Recognition of a bacterial acylphosphatase by a designed nanobody

The target was an acylphosphatase from Thermoanaerobacterium sp. RBIITD, a member of a family of small enzymes that hydrolyse acyl phosphates. The sequence used may represent one domain of the protein.

Target sequence: MMCVLAIININGIVKIEKKMCIRKGCIPTMKKMVHLKLTGYVQGVGLRYSVYRMACNLNITGYAKNLYDGSVEIVAEGDEENIKELIYYIKNGLRWAQVDNVEEKWEDYKGEYSNFDIR

Starting nanobody (VHH), 122 residues: QVQLQESGGGSVQAGGSLKLSCAASGRISSINAIGWFRQAPGQDREFVATIYSDGGTNYADSVKGRFTISRDNAKNTGYLQMNSLKPEDTAVYYCAADIRLRGSSGPGKVYWGQGTQVTVSS

Structure prediction before any mutation:
């Protein structure tokens, strides 16, 4: 039994992720929440807008917010595997930002957000 | 090695139009993306638009429908057509480009221009 997770198009790059579901070995996807803090050259470079668009494509809710210390806070709720894909994108797919560090704090899903906001 | 030169800034009345240019020079193998950013006094720099090598575009909501980004690959030049300008569009506009140099084995690097002033009077 084969599971295809998603086809993701980022700047003309197509990424196909597979998720194999064997009846005994299929790992169920879980809803999670993550708090991210991004440091580096992360403000004023379209980062929050890029994250917003990717989150919408991945059915992730939450927000992205500039903090006064120059960092960016992201809260993301959704399918754990989709949140991991969002984090991969933040680390590797942003073009105008220089992300030096991503702090991750994973928590249980709370269902607090109905959309993804730019704050 | 690589320089980005913005041009086309200036003063215009509200409702007017301006076209910005961003010319890249140097040992350029390819330009993966061209972006425009702006910064008003006392504000953070904000994203305006980007155009990718495949022609895909991305716009900030505040300019969508009024601004059009384009590029001429033969001239290594990007453009930002700004229509229906408002006083809140007043800012220094910066070009950025993700450029892969000739002879480089690595990914491209981001270069920034020095900015061009756009002033929109009410």
């Amino acid at each position: 039994m084969m599971c295809v997770l998603a086809i993701i198009n980022i700047n003309g790059i197509v990424k196909i992720e597979k998720k194999m579901c064997i009846r005994k070995g299929c790992i169920p996807t879980m809803k999670k929440m993550v708090h991210l803090k991004l440091t580096g050259y992360v403000q004023g470079v379209g980062l929050r807008y890029s994250v917003y668009r990717m989150a919408c494509n991945l059915n992730i809710t939450g927000y992205a917010k500039n903090l006064y210390d120059g960092s960016v806070e992201i809260v993301a709720e959704g399918d754990e595997e989709n949140i991991k894909e969002l984090i991969y994108y933040i680390k590797n797919g942003l073009r105008w930002a220089q992300v030096d560090n991503v702090e991750e704090k994973w928590e249980d899903y709370k269902g607090e957000y109905s959309n993804f906001d730019i704050r | 090695q690589v320089q980005l030169q913005e041009s086309g800034g200036g003063s215009v009345q509200a409702g007017g139009s301006l076209k910005l240019s961003c010319a890249a020079s140097g040992r350029i193998s390819s330009i993966n993306a061209i972006g425009w950013f702006r910064q008003a006094p006392g504000q953070d720099r904000e994203f305006v638009a980007t155009i990718y090598s495949d022609g895909g575009t991305n716009y900030a909501d505040s300019v969508k429908g009024r601004f059009t980004i384009s590029r001429d690959n033969a001239k290594n030049t990007g453009y930002l057509q700004m229509n229906s300008l408002k006083p809140e569009d007043t800012a220094v506009y910066y070009c950025a480009a993700d450029i892969r140099l000739r002879g480089s084995s690595g990914p491209g690097k981001v270069y920034w221009g020095q900015g061009t002033q756009v002033t929109v009077s009410s």

The site on the target comprised the loop residues Gly44, Val45, Gly46, Arg95 and Trp96, the helical residues Arg48, Tyr49 and Arg53, and the strand residue Asn66. Numbering runs sequentially along each chain and follows no antibody scheme. All structures and binding effects described here were predicted by computation, and none is an experimental observation.

In the starting model, the nanobody's Ala33, Phe37, Thr50, Ala96 and Val110 surrounded target Trp96, while its Ala33, Tyr52 and Asp98 met target Arg95. Binder Phe47, Tyr59 and Asp61 engaged target Tyr49, and binder Asn58 and Lys64 lay near target Arg53. Each variant was built from, and compared with, the best design so far, called the working design. All mutations were in the nanobody.

The first variant, Gly35Thr in CDR1, underperformed the starting design in silico. The glycine had only grazed target Trp96, and with threonine the complex could not be modelled with confidence. A branched side chain may have taken up space needed by the indole ring.

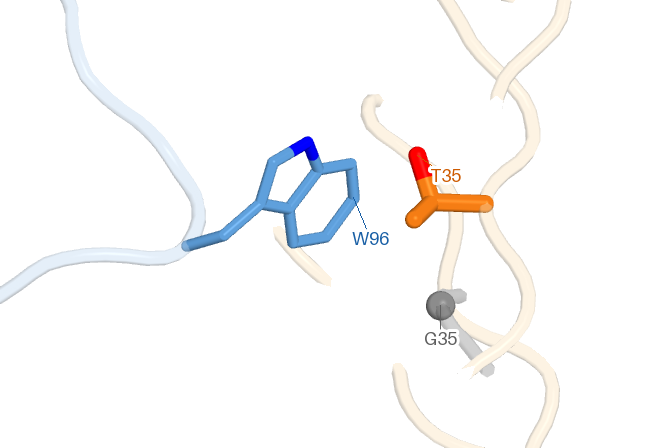
Gly35Thr beside target Trp96, with the old side chain in gray, the new one in orange and target residues in blue. Here and below, any dashes link polar atoms that lie close in one sampled model; a bond that most other predictions lack is treated as absent in the text.

Tyr59Gln, in CDR2, made little difference to computed performance and was not kept. Tyr59 had hydrogen-bonded to target Tyr49 through its backbone, which a different side chain could in principle also do. The variant's binding geometry was uncertain, however, so survival of that bond could not be established.

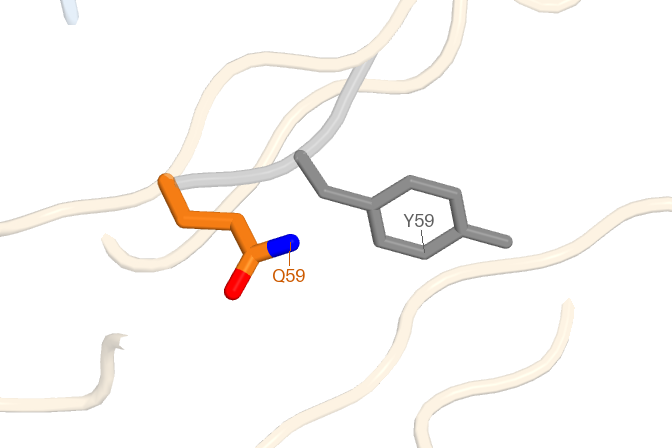
Tyr59Gln, with no target residue near enough to be drawn.

With Asp98Ser in CDR3, the nanobody outperformed the starting design in silico, and this variant became the working design. The aspartate had rested against target Arg95 and formed a salt bridge with it, whereas serine merely brushed target Trp96. Elsewhere, binder Arg45 gained a hydrogen bond to the backbone of target Gly44. The salt bridge may have been worth less than the cost of stripping water from a carboxylate beside the indole, or the smaller residue may have let the nanobody settle differently.

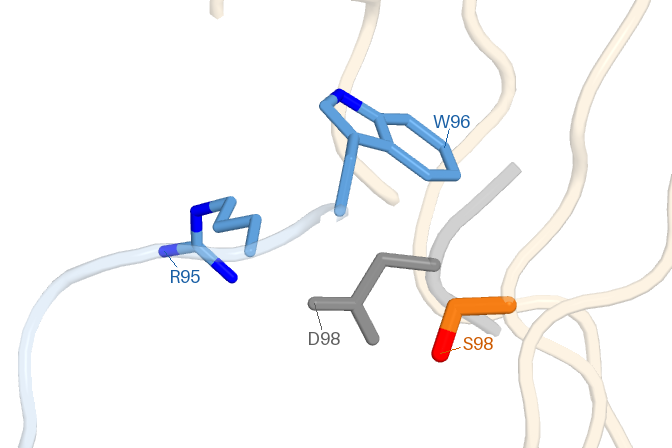
Asp98Ser with target Arg95 and Trp96.

Val110Leu, also in CDR3, underperformed by a wide margin in silico. Valine had lain against target Trp96, but the leucine variant had no reliable docked arrangement. Both residues are hydrophobic, so the longer reach and different branching of leucine were the likelier difficulty.

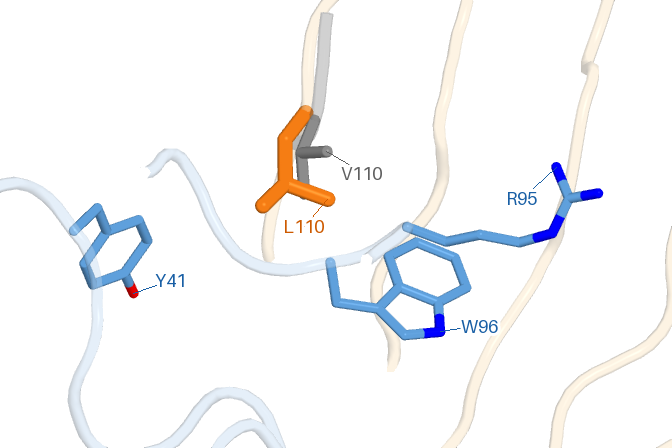
Val110Leu laid onto the earlier design's pose, with target Tyr41, Arg95 and Trp96.

The Ser98Lys variant underperformed the working design in silico. Serine had made marginal contact with target Trp96, and lysine reached both Trp96 and Arg95 just as faintly. It thus brought a positive charge near the arginine without any firm interaction in return. Serine was retained.

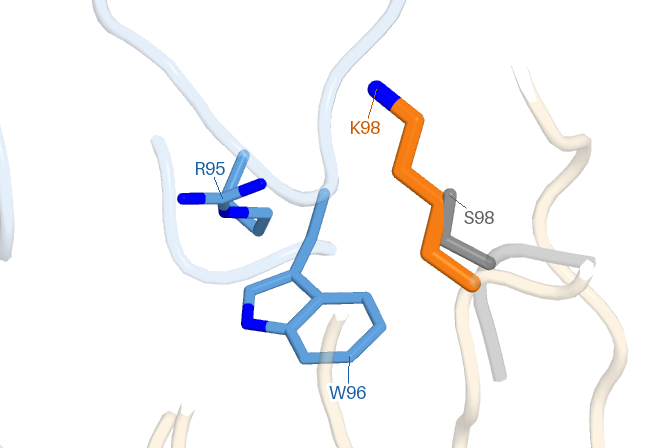
Ser98Lys with target Arg95 and Trp96.

Ile34Ser in CDR1 and Asn58Asp in CDR2, introduced together, outperformed the working design in silico, and both were carried forward. Position 34 only skimmed target Trp96 before and after. Asn58, which by then had no consistent partner on the target, gave way to an aspartate that formed a salt bridge with target Arg53. Binder Ala60 also came to rest against target Tyr49. The new charge pair was a plausible source of the gain, although neither mutation was tested alone.

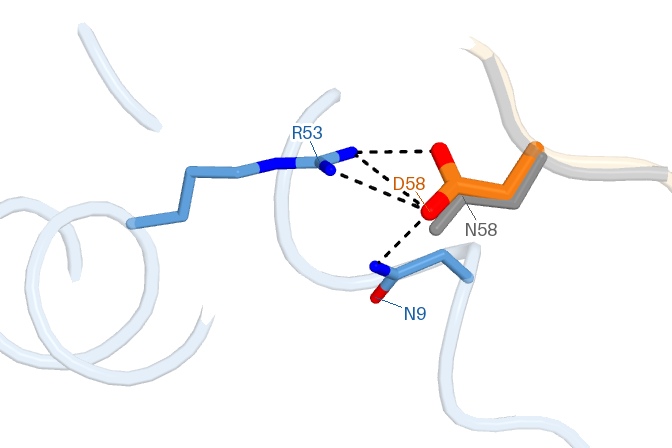
Asn58Asp with target Asn9 and Arg53, the old binder laid onto the new pose.

Combining Gly56His in CDR2 with Ala96Met in CDR3 gave a variant that underperformed severely in silico and could not be placed confidently on the target. Gly56 had made no lasting contact, while binder Ala96 had sat against target Trp96. Methionine may have crowded the indole, but replacing a loop glycine can also disturb the backbone, and the two effects could not be separated.

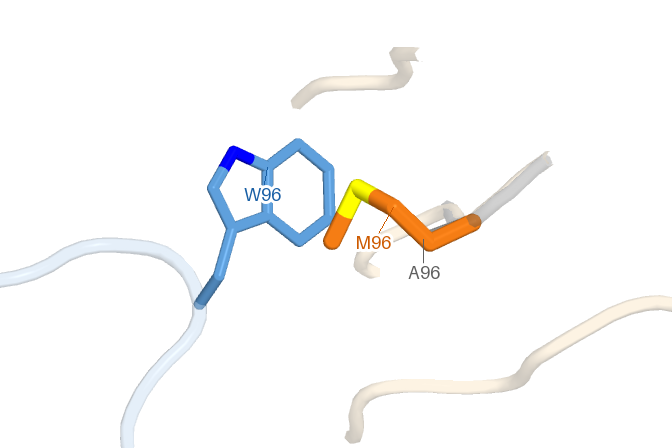
Ala96Met laid onto the earlier design's pose, with target Trp96.

The pairing of Tyr52Phe in CDR2 with Ala96Val performed on a par with the working design in silico and was not adopted. Phenylalanine lay against target Arg95 as tyrosine had, and valine kept the contact with target Trp96. Binder Phe37 gained a contact with target Gly46, while binder Trp112 lost one with target Val45. In this combination, the tyrosine hydroxyl appeared dispensable and a modest enlargement at binder position 96 was tolerated.

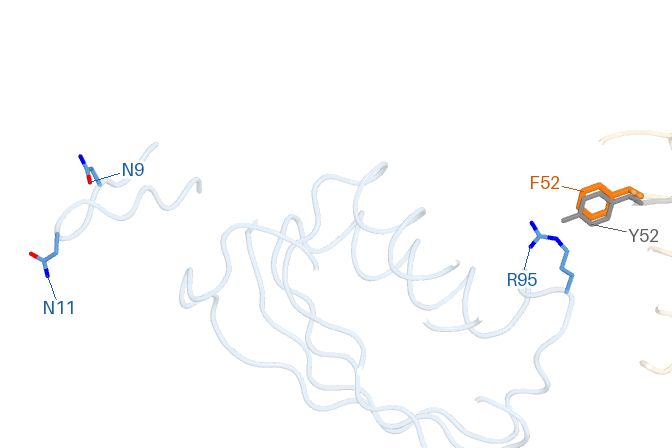
Tyr52Phe with target Asn9, Asn11 and Arg95.

Thr50Tyr, in CDR2, underperformed markedly in silico. In the working design, threonine both touched target Trp96 and hydrogen-bonded to it. No dependable complex emerged with tyrosine. Although it also carries a hydroxyl, it holds that group much farther from the backbone, on a ring that probably did not fit beside the indole.

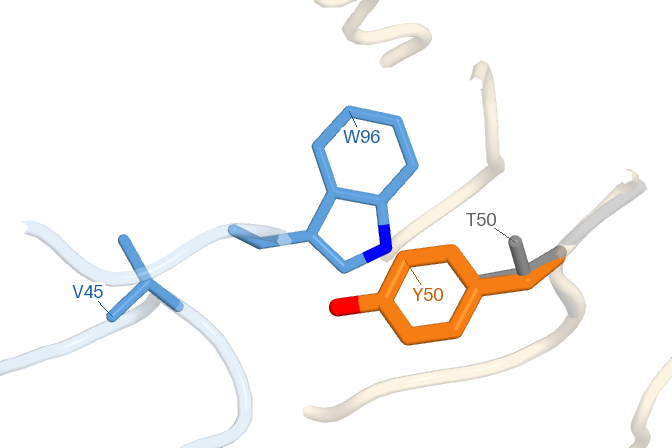
Thr50Tyr laid onto the earlier design's pose, with target Val45 and Trp96.

A variant carrying Tyr52His and Val110Asp greatly underperformed in silico. The original residues had rested on target Arg95 and Trp96, respectively, and the new interface was too uncertain to describe. Aspartate put a charge in place of a nonpolar contact, and histidine offered a smaller, more polar ring to the arginine. Either could have contributed.

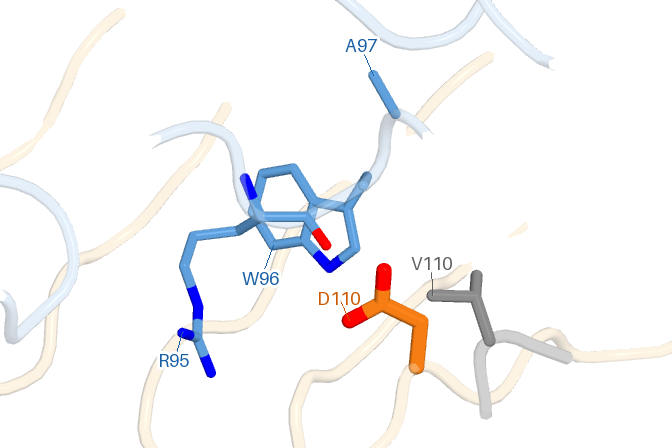
Val110Asp with target Arg95, Trp96 and Ala97.

Ser98Lys was tried again, now alongside Ser34 and Asp58, and roughly matched the working design in silico. As before, a glancing contact with target Trp96 became glancing contacts with Arg95 and Trp96. These did not explain why the earlier penalty was absent, and serine stayed.

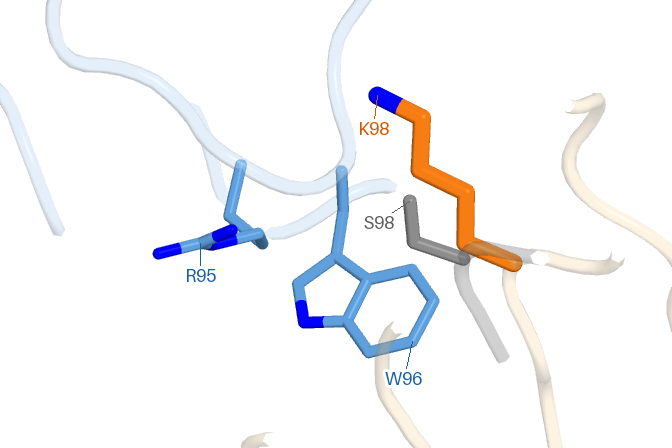
Ser98Lys beside target Arg95 and Trp96.

Ala33Val in CDR1, together with Ala96Lys, underperformed heavily in silico. Both alanines had lain against target Trp96, and the variant yielded no trustworthy model of the complex. A long, charged lysine seemed a poor match for a position that had accommodated alanine and valine, though the effect of Val33 was not isolated.

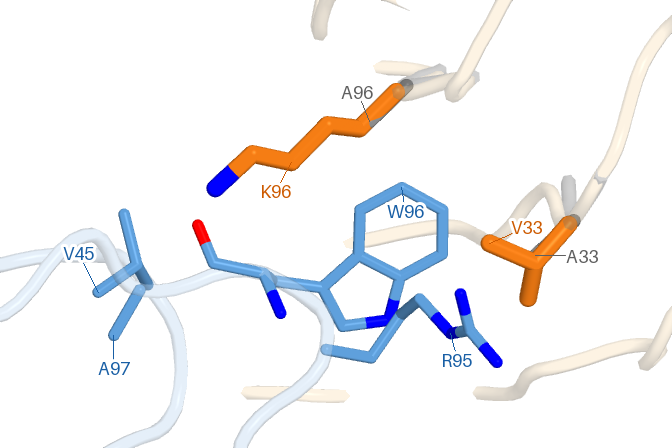
Ala96Lys and Ala33Val laid onto the earlier design's pose, with target Val45, Arg95, Trp96 and Ala97.

The single mutation Gly35Phe underperformed the working design by a large margin in silico. Glycine's light contact with target Trp96 gave way, as it had with threonine, to an unresolved binding mode. Since a polar and an aromatic replacement both fared poorly, the position probably needed either the empty space or the backbone freedom that glycine provides.

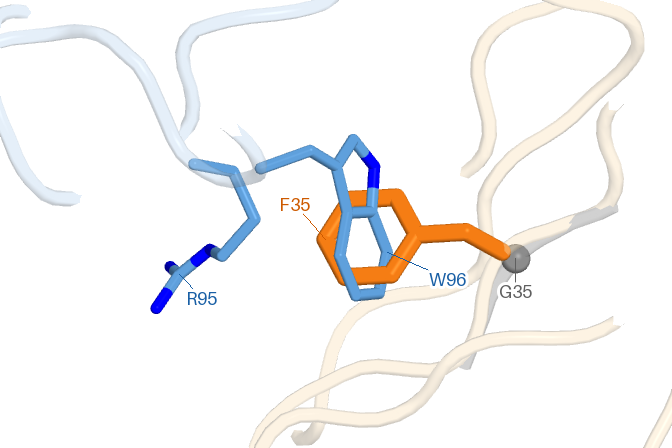
Gly35Phe laid onto the earlier design's pose, with target Arg95 and Trp96.

When Asp58Asn was combined with Val110Ile, the variant strongly underperformed in silico. The salt bridge to target Arg53 was reduced to a hydrogen bond, isoleucine kept valine's contact with target Trp96, and binder Asp61 gained a hydrogen bond to target Tyr49. The result was consistent with a useful charge at position 58, but also with the poor tolerance of extra bulk at position 110 that leucine had suggested.

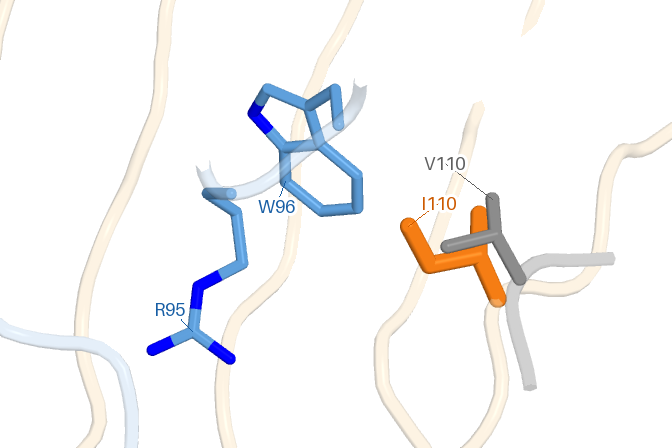
Val110Ile with target Arg95 and Trp96.

Ala33Met on its own outperformed the working design in silico and replaced it. At this stage alanine contacted only target Trp96, whereas methionine lay against both Arg95 and Trp96. Its flexible, unbranched side chain probably suited a surface formed by an indole and the aliphatic part of an arginine.

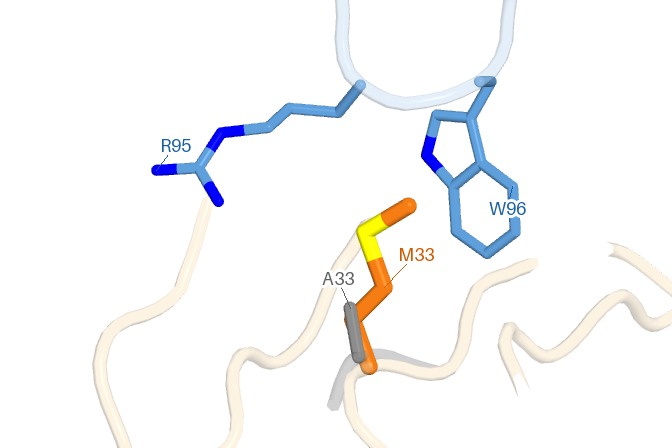
Ala33Met with target Arg95 and Trp96.

In the Met33 background, Ser98Lys left computed performance essentially unchanged and was again set aside. Lysine, like serine, made only fleeting contact with target Trp96, so its added length appeared to contribute nothing to the interface.

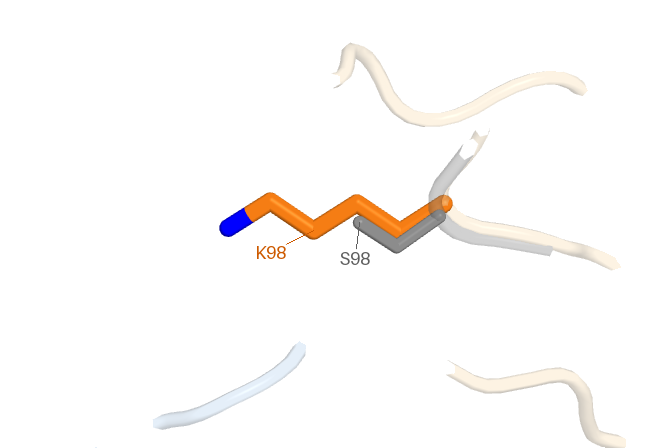
Ser98Lys, with no target residue close enough to be shown.

Ser98Glu underperformed sharply in silico. Serine's slight contact with target Trp96 was replaced by a complex whose geometry could not be predicted with confidence. With the earlier gain on removing aspartate, this suggested that a carboxylate was unwelcome here despite the nearby target Arg95. Lysine had done less harm, so length alone was an unlikely explanation.

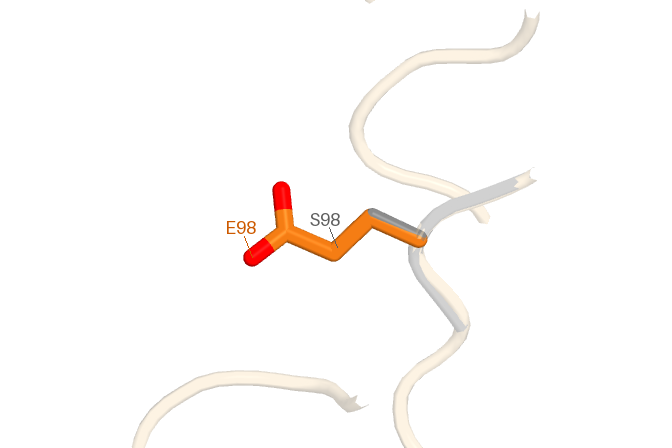
Ser98Glu laid onto the earlier design's pose, with no target residue within drawing range.

The best design overall carried Ala33Met, Ile34Ser, Asn58Asp and Asp98Ser. It far outperformed the starting nanobody in silico, and its interface was predicted with confidence.

Final sequence: QVQLQESGGGSVQAGGSLKLSCAASGRISSINMSGWFRQAPGQDREFVATIYSDGGTDYADSVKGRFTISRDNAKNTGYLQMNSLKPEDTAVYYCAASIRLRGSSGPGKVYWGQGTQVTVSS

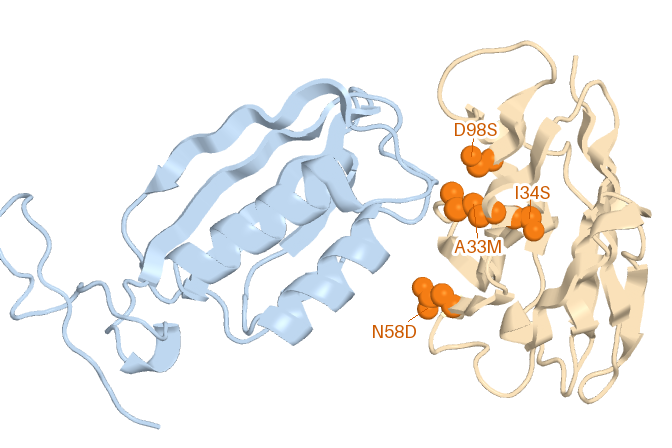
The final complex, with the target in pale blue, the binder in pale orange and the side chains that differ from the start as orange spheres.

The predictions favored, above all, a close-fitting and largely nonpolar enclosure for target Trp96, built from binder Met33, Phe37, Thr50, Ala96 and Val110, with Thr50 adding a hydrogen bond. Extra length paid off at position 33, where methionine also reached target Arg95. Glycine was preferred at 35, threonine at 50, valine at 110 and a small nonpolar residue at 96. Against target Arg95, the models favored tyrosine or phenylalanine at binder position 52, with a small, neutral serine nearby at 98.

Around this core, the favored design paired binder Asp58 with target Arg53, while the unmutated binder Asp44 formed a salt bridge with target Arg48 and a hydrogen bond with Asn66. Binder Phe47, Ala60 and Asp61 held target Tyr49, binder Phe37 and Trp112 covered target Val45, and binder Arg45 bonded to the backbone of target Gly44. The predictions argued against added bulk at binder positions 35, 50 and 110 and against acidic residues at 98. Less directly, since the evidence came from paired mutations, they also disfavored long side chains at 96 and charges at 96 or 110.